Antibody designs against the ribonuclease P protein component

The starting design is an antibody Fv, made of heavy and light variable domains, that sits across strands and neighbouring helices of the bacterial ribonuclease P protein component. Every structure and outcome here comes from computation rather than measurement.

Target sequence: MPRRARLGRGTELTACWEEGRKLRTPSLDLAWRANQAGHPRLGIVVPRFQQTAVARNRLRRRLREVLRRGPLHTLPPVDLVVRAKRTAYAASFAVLRAELTEATARIA

Starting design: VH: QVQLVQSGAEVKKPGASVKVSCKASGYTSTDYVINWVRQAPGQGLEWMGDISTKSGTTQYDKKFQGRVTMTRDTSISTAYMELSRLRSDDTAVYYCARSSVPRRREGKFPVWGQGTTVTVSS VL: DIQMTQSPSFLSASVGDRVTITCRASQGVSNGLAWYQQKPEKAPKRLIYAASNLESGVPSRFSGSGSGTEFTLTISSLQPEDFATYYCQQNEFIPYTFGQGTKLEIK

Predicted complex (target, then binder):
């Protein structure tokens, strides 16, 4: 995922949650709002939930890959934060992809 | 004092499209969200989607994805909802509702338009 | 999607009665819950927002309580103008969803 497409600052992440529209899927919580960057910017939050660092990093990588392959190319200029729920650790790649694809298709 | 005034009643045939307008008056900020909610005869309320009037970005319920388009014209403080390929079960009163940005607690549906009756029949 | 279930669907009561309507969310919505009153051929009117906050201009006999998945609207002493249909709505997560409604009628 290109560096310019990353939303990594804590204040920007918080702004999406406080000011954005929120959407819930079985494995994920999403928040988004329009931005001034002219292109999508994506943030990924994976809470620990008593999981190992290896499991946490694997989940973050899978979410990043799903977003890079599809939503990053189709979203309007928004800041989007994807936060994993506890159930995301047990979800397959195909499940995460289906949930994100459906959820982001609602953003036009 | 904000008011929302909607366009008049419409009668359509199946397969047609309808475009309902919602004009905000008494307050000219472009920093608000217009929600569209419908109510079929004798039924409850169903959220269809919303549009940010500042940015023009939209969110639709998946039930309407592919058939609904929400737009706005900030120069006349007017939002629009267009529903295509109408069916008889699209017969309803369509409401616009304004929410204040960005405070979640205050910004959800405080002001409603009067409603627009759309009847879809052969 | 978060389903909202109201109970009861119909309620018959007399002027002066205390009335309670409940709303259950299929998933937690924190305090993202509003209550609306709707009279025939009128747009809904918001009574309560954020579960328990009384809307400006709404009589103090209306109150809301609850959080998460269980919510209650209470009318402490029913008045003639309170006979209407009442809806709860979760507005925490899109799509925003309404309960099926509670019609409050004169006994």
């Amino acid at each position: 995922m290109p560096r310019r497409a990353r939303l990594g600052r804590g204040t920007e992440l918080t702004a999406c949650w406080e000011e954005g529209r929120k959407l819930r899927t079985p494995s994920l919580d999403l928040a988004w709002r329009a931005n001034q960057a002219g292109h999508p910017r994506l943030g990924i939050v994976v809470p620990r939930f008593q999981q190992t660092a290896v499991a946490r990093n694997r989940l973050r990588r899978r979410l990043r890959e799903v977003l890079r392959r599809g939503p990053l190319h189709t979203l309007p200029p928004v800041d989007l934060v994807v936060r994993a729920k506890r159930t995301a650790y047990a979800a397959s790649f195909a499940v995460l992809r289906a949930e994100l694809t459906e959820a982001t298709a609602r953003i036009a | 004092q904000v008011q929302l005034v909607q366009s008049g009643a419409e009668v359509k045939k199946p397969g047609a499209s309808v475009k309902v307008s919602c004009k905000a008056s008494g307050y000219t900020s472009t920093d608000y969200v217009i929600n569209w909610v419908r109510q079929a005869p004798g039924q409850g309320l169903e959220w269809m989607g919303d549009i940010s009037t500042k940015s023009g970005t939209t969110q639709y319920d998946k039930k309407f994805q592919g058939r609904v388009t929400m737009t706005r014209d900030t120069s006349i403080s007017t939002a629009y909802m267009e529903l295509s390929r109408l069916r008889s079960d699209d017969t309803a009163v369509y409401y616009c509702a304004r929410s204040s940005v960005p405070r979640r607690r205050e910004g959800k549906f405080p002001v409603w338009g009067q409603g627009t009756t759309v009847t879809v029949s052969s | 999607d978060i389903q909202m279930t109201q109970s009861p669907s119909f309620l018959s009561a007399s002027v002066g009665d205390r009335v309670t309507i409940t709303c259950r969310a299929s998933q937690g919505v924190s305090n993202g819950l509003a209550w609306y009153q709707q009279k025939p051929e009128k747009a809904p009117k918001r009574l309560i927002y954020a579960a328990s906050n009384l809307e400006s201009g709404v009589p103090s006999r209306f109150s809301g309580s609850g959080s998460g998945t269980e919510f209650t609207l209470t009318i402490s002493s029913l008045q003639p103008e309170d006979f209407a249909t009442y809806y709860c709505q979760q507005n925490e997560f899109i799509p925003y969803t309404f309960g099926q409604g509670t019609k409050l009628e004169i006994k």

Residues are numbered sequentially along each chain, without an antibody numbering scheme. Those marked heavy or light belong to the binder.

Light CDR-L3 lies along a target strand. Light E92 forms a salt bridge with target K22, light F93 rests against target K22, L23 and R24, and light I94 touches target L23 while hydrogen-bonding to K22, backbone to backbone. In CDR-H2, heavy D50 pairs with target R21, and heavy T57 and Q59 lean on target W32. Heavy Y60, heavy K62 and light D1, all in the framework, meet target R106, while heavy P102 in CDR-H3 touches target E19. This design is the first running best.

1. Is light I94F a better binder, a worse binder, or equivalent? Prediction: A worse binder. Light I94 fits against target L23 where the two backbones pair. With phenylalanine, the design has no reliable placement, so its new contacts are unknown. Both side chains are hydrophobic, which suggests that the ring's size or shape is the difficulty. The starting design stays.

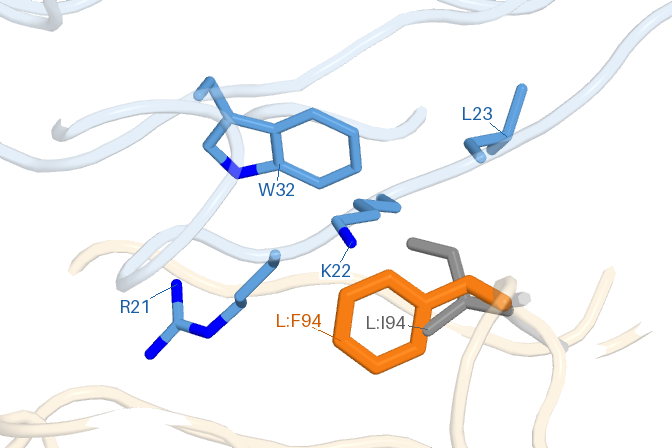
Light I94F is shown with target R21, K22, L23 and W32, with the old side chain gray, the new one orange and target residues blue. Dashes in these pictures mark polar contacts in a single prediction; only those that persist from model to model count as bonds in the text.

2. Does heavy D50W bind the target more tightly than the running best? Prediction: No; binding is much weaker. Heavy D50 lies against target R21 and forms a salt bridge with it. Tryptophan replaces that negative charge with a large neutral ring, and the complex becomes uncertain. Lost charge pairing, crowding or both may be responsible. The edit is dropped.

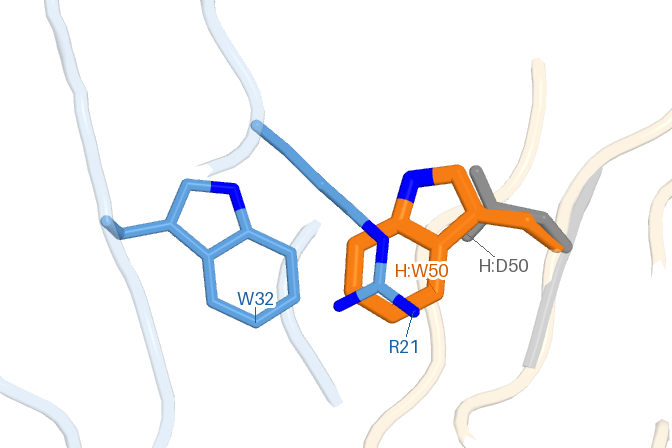
Heavy D50W is overlaid on the earlier design's pose, beside target R21 and W32.

3. Does heavy Q59D/light I94W hold on to the target more tightly? Prediction: Seemingly not; its grip loosens greatly. Heavy Q59 hydrogen-bonds to target W32 and rests on W32 and R106, while light I94 meets target L23. Neither replacement can be placed with confidence. A second aromatic ring at light 94 may fit poorly like the first, but the edits' effects cannot be separated. Neither is kept.

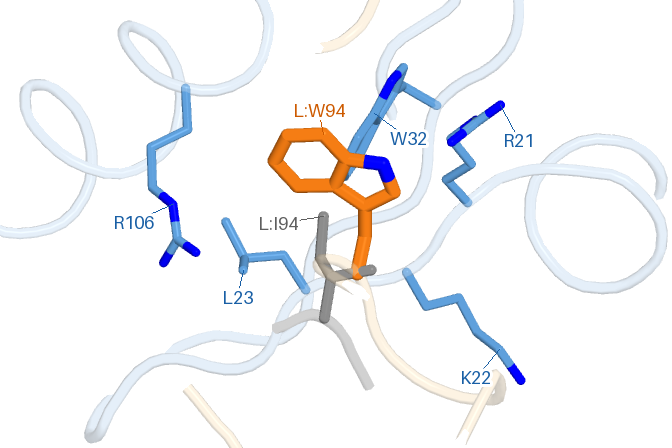
Light I94W appears with target R21, K22, L23, W32 and R106.

4. Would you expect heavy S55W/light F93D to make a better or a worse binder? Prediction: A far worse binder. Heavy S55 in CDR-H2 only grazes target A34, whereas light F93 covers target K22, L23 and R24. The new design has no dependable pose. Trading a broad ring for a small acid plausibly costs packing, though the added tryptophan may also interfere. Both edits are dropped.

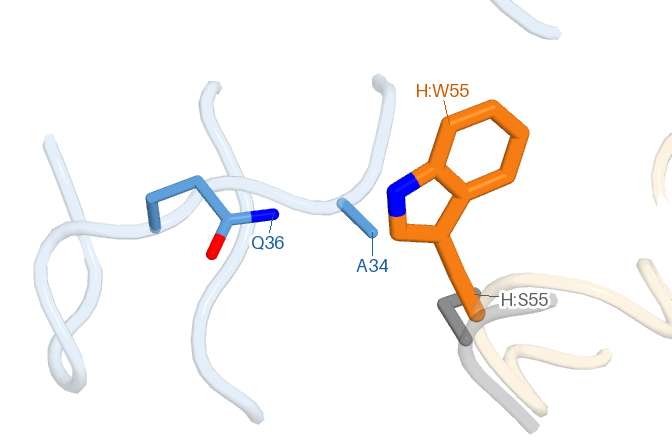
Heavy S55W is overlaid on the earlier design's pose, near target A34 and Q36.

5. Is it correct that light E92Q/F93R outperforms the running best? Prediction: No; it underperforms by a wide margin. Glutamine removes the charge that pairs light E92 with target K22. Arginine puts a positive charge where light F93 lies against target K22 and R24. Repulsion from this basic strand is a reasonable inference, although no trustworthy pose shows it. The running best is unchanged.

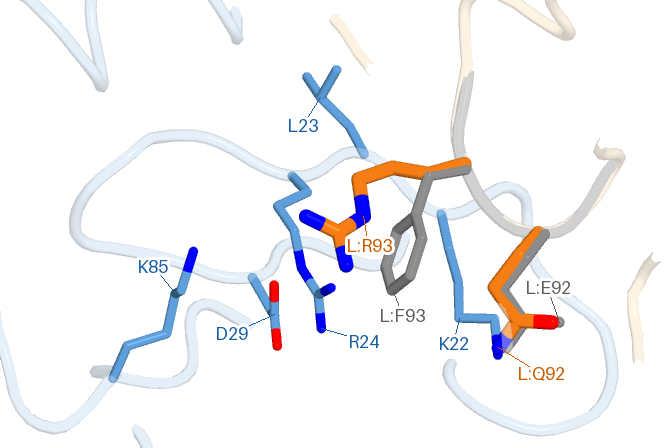
Light E92Q/F93R is overlaid on the earlier design's pose, with target K22, L23, R24, D29 and K85.

6. How does heavy S52Y/P102E compare: better, worse, or equivalent? Prediction: About equivalent. Heavy S52 in CDR-H2 only brushes target R21, while its tyrosine replacement settles against target A34. Heavy P102 rests on target E19, but glutamate there finds no lasting partner. Heavy T57 also loses its contact with target W32. The gain and losses may cancel, and the edits are not carried forward.

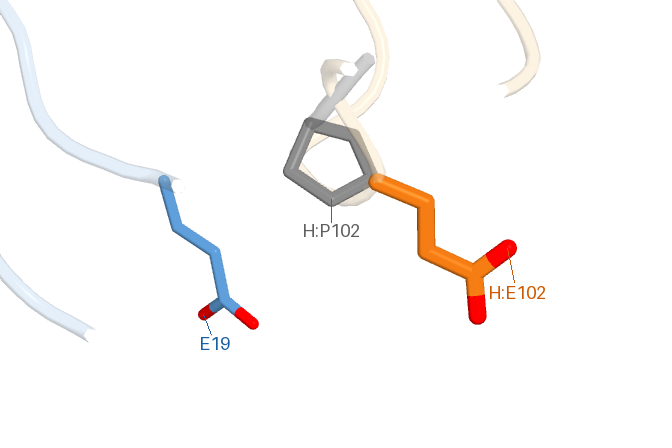
Heavy P102E is shown with target E19.

7. Does light F93M bind more tightly than the running best? Prediction: No; binding is far weaker. Light F93 spreads over target K22, L23 and R24, and methionine leaves the binding arrangement unresolved. This single edit suggests that being hydrophobic is not enough: a flat, rigid ring may cover the strand better than a flexible chain. Phenylalanine stays.

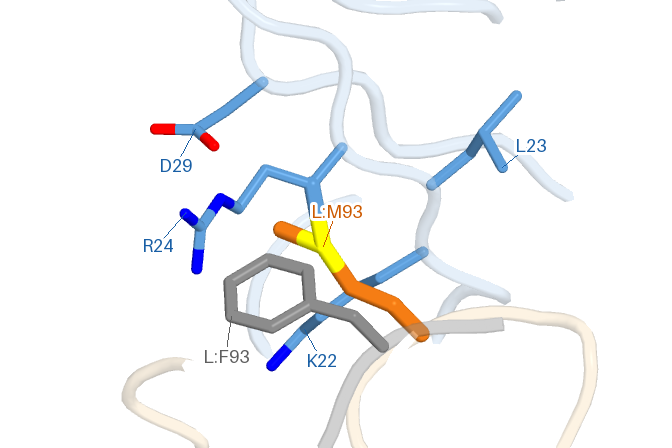
Light F93M appears beside target K22, L23, R24 and D29.

8. Does heavy Q59Y/light F93E grip the target more firmly? Prediction: Seemingly not; its hold weakens sharply. The edits replace the amide that bonds to target W32 and the ring that covers target K22 through R24. No reliable new contacts can be assigned. Losing light F93 could be enough to explain the result, so tyrosine at heavy 59 cannot be judged separately. Both edits are set aside.

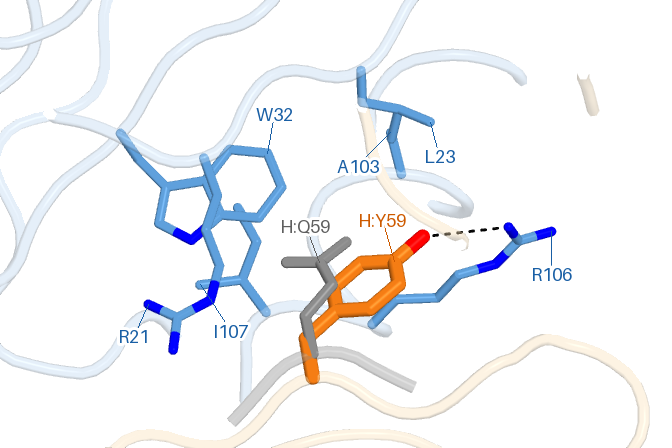
Heavy Q59Y is shown among target R21, L23, W32, A103, R106 and I107.

9. Can you judge whether light Q27A/F93N makes a better or a worse binder? Prediction: A much worse binder. Light Q27 in CDR-L1 has only a glancing contact with target R24, while light F93 lies along target K22 through R24. The edited design's position is uncertain. Small, polar asparagine probably cannot replace the ring's packing, though the alanine may contribute too. Neither edit is retained.

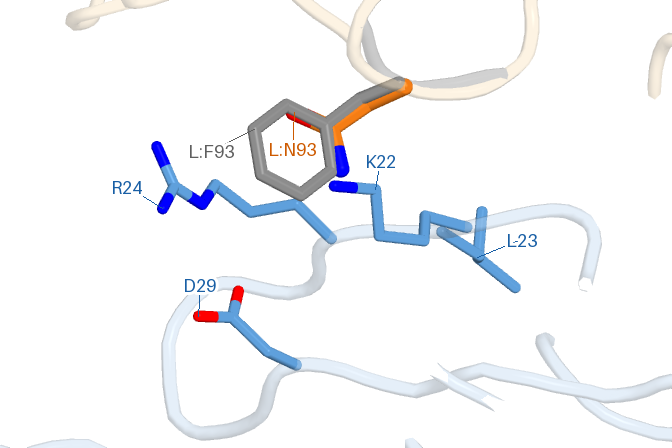
Light F93N is overlaid on the earlier design's pose, with target K22, L23, R24 and D29.

10. Is it fair to say that light E92F outperforms the running best? Prediction: No; it falls far short. Light E92 forms a salt bridge with target K22, which phenylalanine cannot do, and no convincing pose emerges. Although a ring suits the next position along, this one appears to need a partner for the lysine's charge. Glutamate stays.

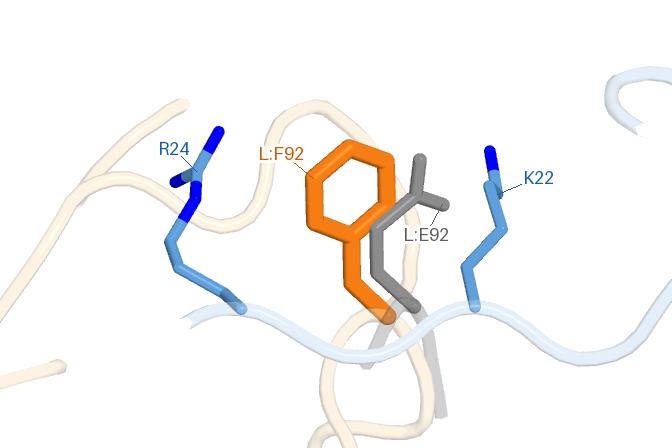
Light E92F is overlaid on the earlier design's pose, beside target K22 and R24.

11. Is heavy V33Y/D50G better, worse, or equivalent as a binder? Prediction: Far worse. Heavy V33 in CDR-H1 just reaches target R21, the salt-bridge partner of heavy D50. With tyrosine and glycine, the interface cannot be modelled reliably. Removing the acid is a likely cause, consistent with design 2, but tyrosine's bulk or glycine's flexibility could also matter. The starting design remains the running best.

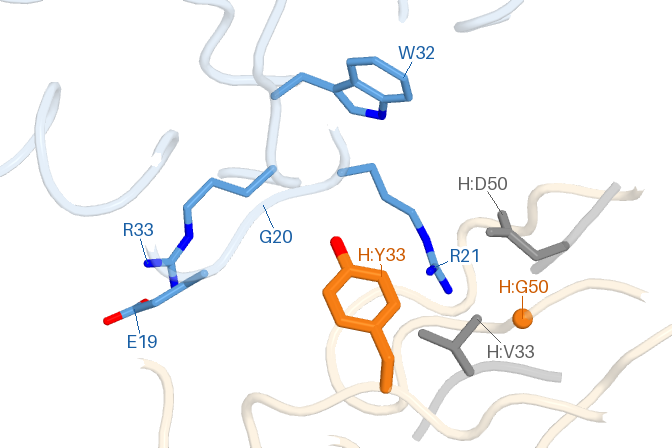
Heavy V33Y/D50G appears with target E19, G20, R21, W32 and R33.

12. Does heavy T57S/P102R bind more tightly than the running best? Prediction: Yes, much more tightly. Heavy T57 leans on target W32, whereas serine hydrogen-bonds to target R21 through both backbone and side chain. Heavy R102 only skims target E19, where proline packs. Elsewhere, heavy Q59 gains a hydrogen bond to the backbone of target R106, the heavy Y60 backbone switches from that arginine's backbone to its side chain, and light F93 reaches target D29. The new bonds may explain the gain, but neither edit is tested alone. Both carry forward.

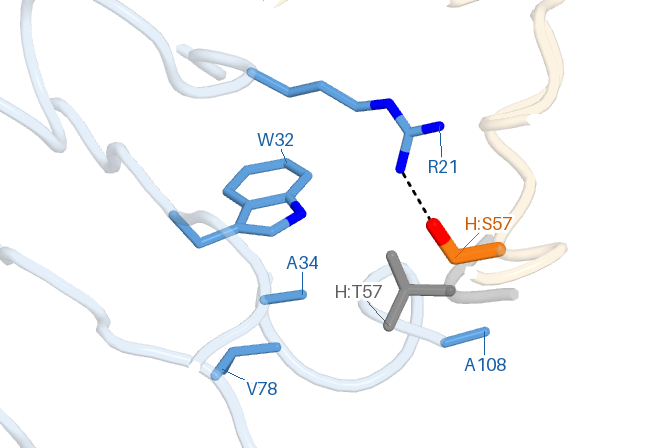
Heavy T57S is shown with target R21, W32, A34, V78 and A108.

13. Does heavy V33M hold the target more tightly? Prediction: Seemingly yes. In the running best, heavy V33 has no persistent target contact, while the longer methionine just touches target R21. It may fill a little space beside the arginine, though so faint a contact does not fully explain the improvement. The edit joins the running best.

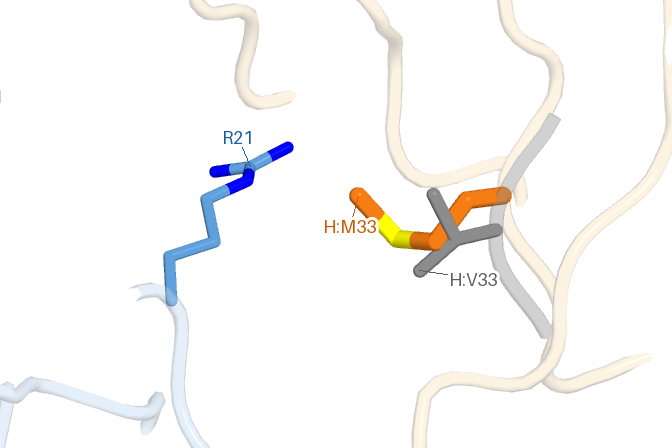
Heavy V33M is shown beside target R21.

14. Would you say heavy M33R gives a better or a worse binder? Prediction: A far worse binder. Heavy M33 brushes target R21, and arginine in its place leaves no well-defined pose. A positive charge here may repel target R21 or compete with it for heavy D50. Methionine is retained.

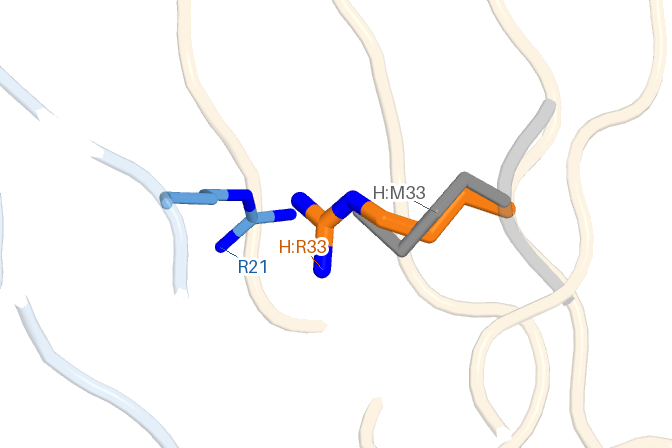
Heavy M33R is overlaid on the earlier design's pose, beside target R21.

15. Is it correct that heavy S57I/R104K outperforms the running best? Prediction: No; it underperforms greatly. Heavy S57 hydrogen-bonds to target R21, and heavy R104 in CDR-H3 sits near the like charge of target K22. The replacements' contacts are uncertain. Lysine keeps the charge, while isoleucine loses the hydroxyl and adds bulk, making heavy 57 the likelier, though unproven, source of the loss. Both edits are dropped.

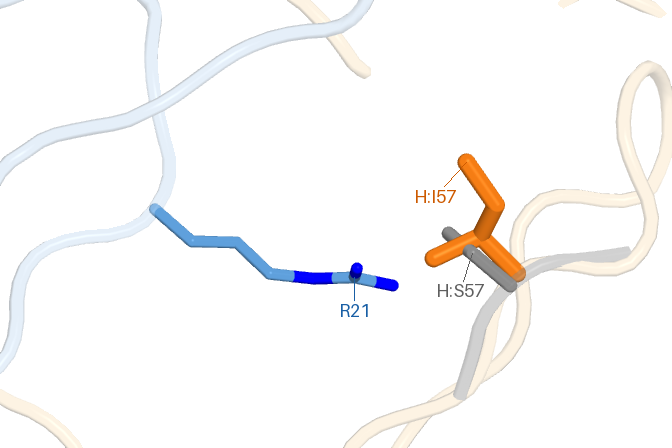
Heavy S57I is overlaid on the earlier design's pose, next to target R21.

16. Is heavy Q59M/R103M a better binder, a worse binder, or equivalent? Prediction: A better binder. Heavy M59 keeps glutamine's packing against target R21 and W32, and exchanges a hydrogen bond to the backbone of target R106 for packing against that residue. In CDR-H3, heavy R103 bonds to the backbone of target G20 but sits near positive target K22; methionine merely grazes target E19. Broader packing and less repulsion may together outweigh the lost bonds. Both edits are kept.

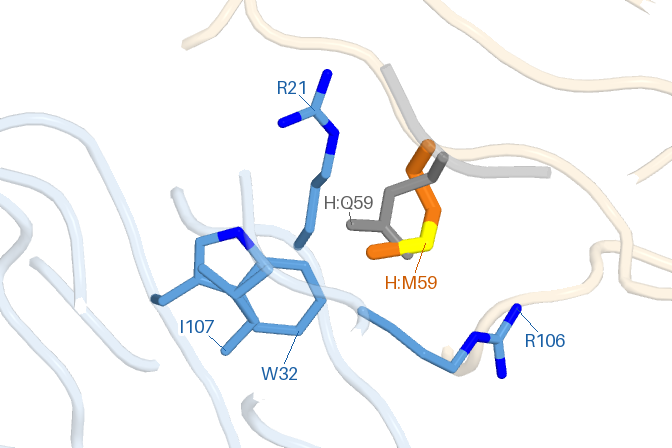
Heavy Q59M appears with target R21, W32, R106 and I107.

Design 16 is the best overall and is predicted to bind far better than the start, with a confidently modelled interface. It carries heavy V33M/T57S/Q59M/P102R/R103M and an unchanged light chain.

Final design: VH: QVQLVQSGAEVKKPGASVKVSCKASGYTSTDYMINWVRQAPGQGLEWMGDISTKSGSTMYDKKFQGRVTMTRDTSISTAYMELSRLRSDDTAVYYCARSSVRMRREGKFPVWGQGTTVTVSS VL: DIQMTQSPSFLSASVGDRVTITCRASQGVSNGLAWYQQKPEKAPKRLIYAASNLESGVPSRFSGSGSGTEFTLTISSLQPEDFATYYCQQNEFIPYTFGQGTKLEIK

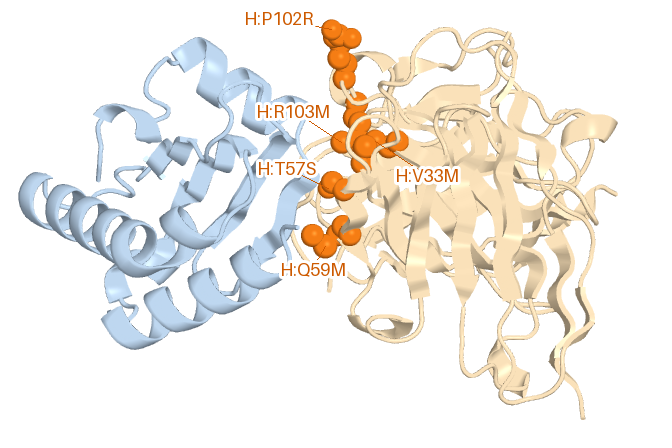
The whole final complex is shown with the target pale blue, the binder pale orange and the side chains that differ from the start as orange spheres.

Against this target, the predictions favor a binder that matches both the charge and the shape of the strand from target R21 to R24. They favor acids at heavy 50 and light 92, facing target R21 and K22, phenylalanine at light 93 to cover the strand, and isoleucine at light 94, where the backbones pair.

Around target R21, they favor neutral, flexible methionine at heavy 33. Support is less direct for serine at heavy 57 to hydrogen-bond to that arginine, methionine at heavy 59 to span target R21, W32 and R106, and arginine and methionine at heavy 102 and 103, since each arrives in a pair. The predictions argue against removing either acid, replacing the ring at light 93, adding aromatic bulk at light 94, or placing a positive charge at heavy 33.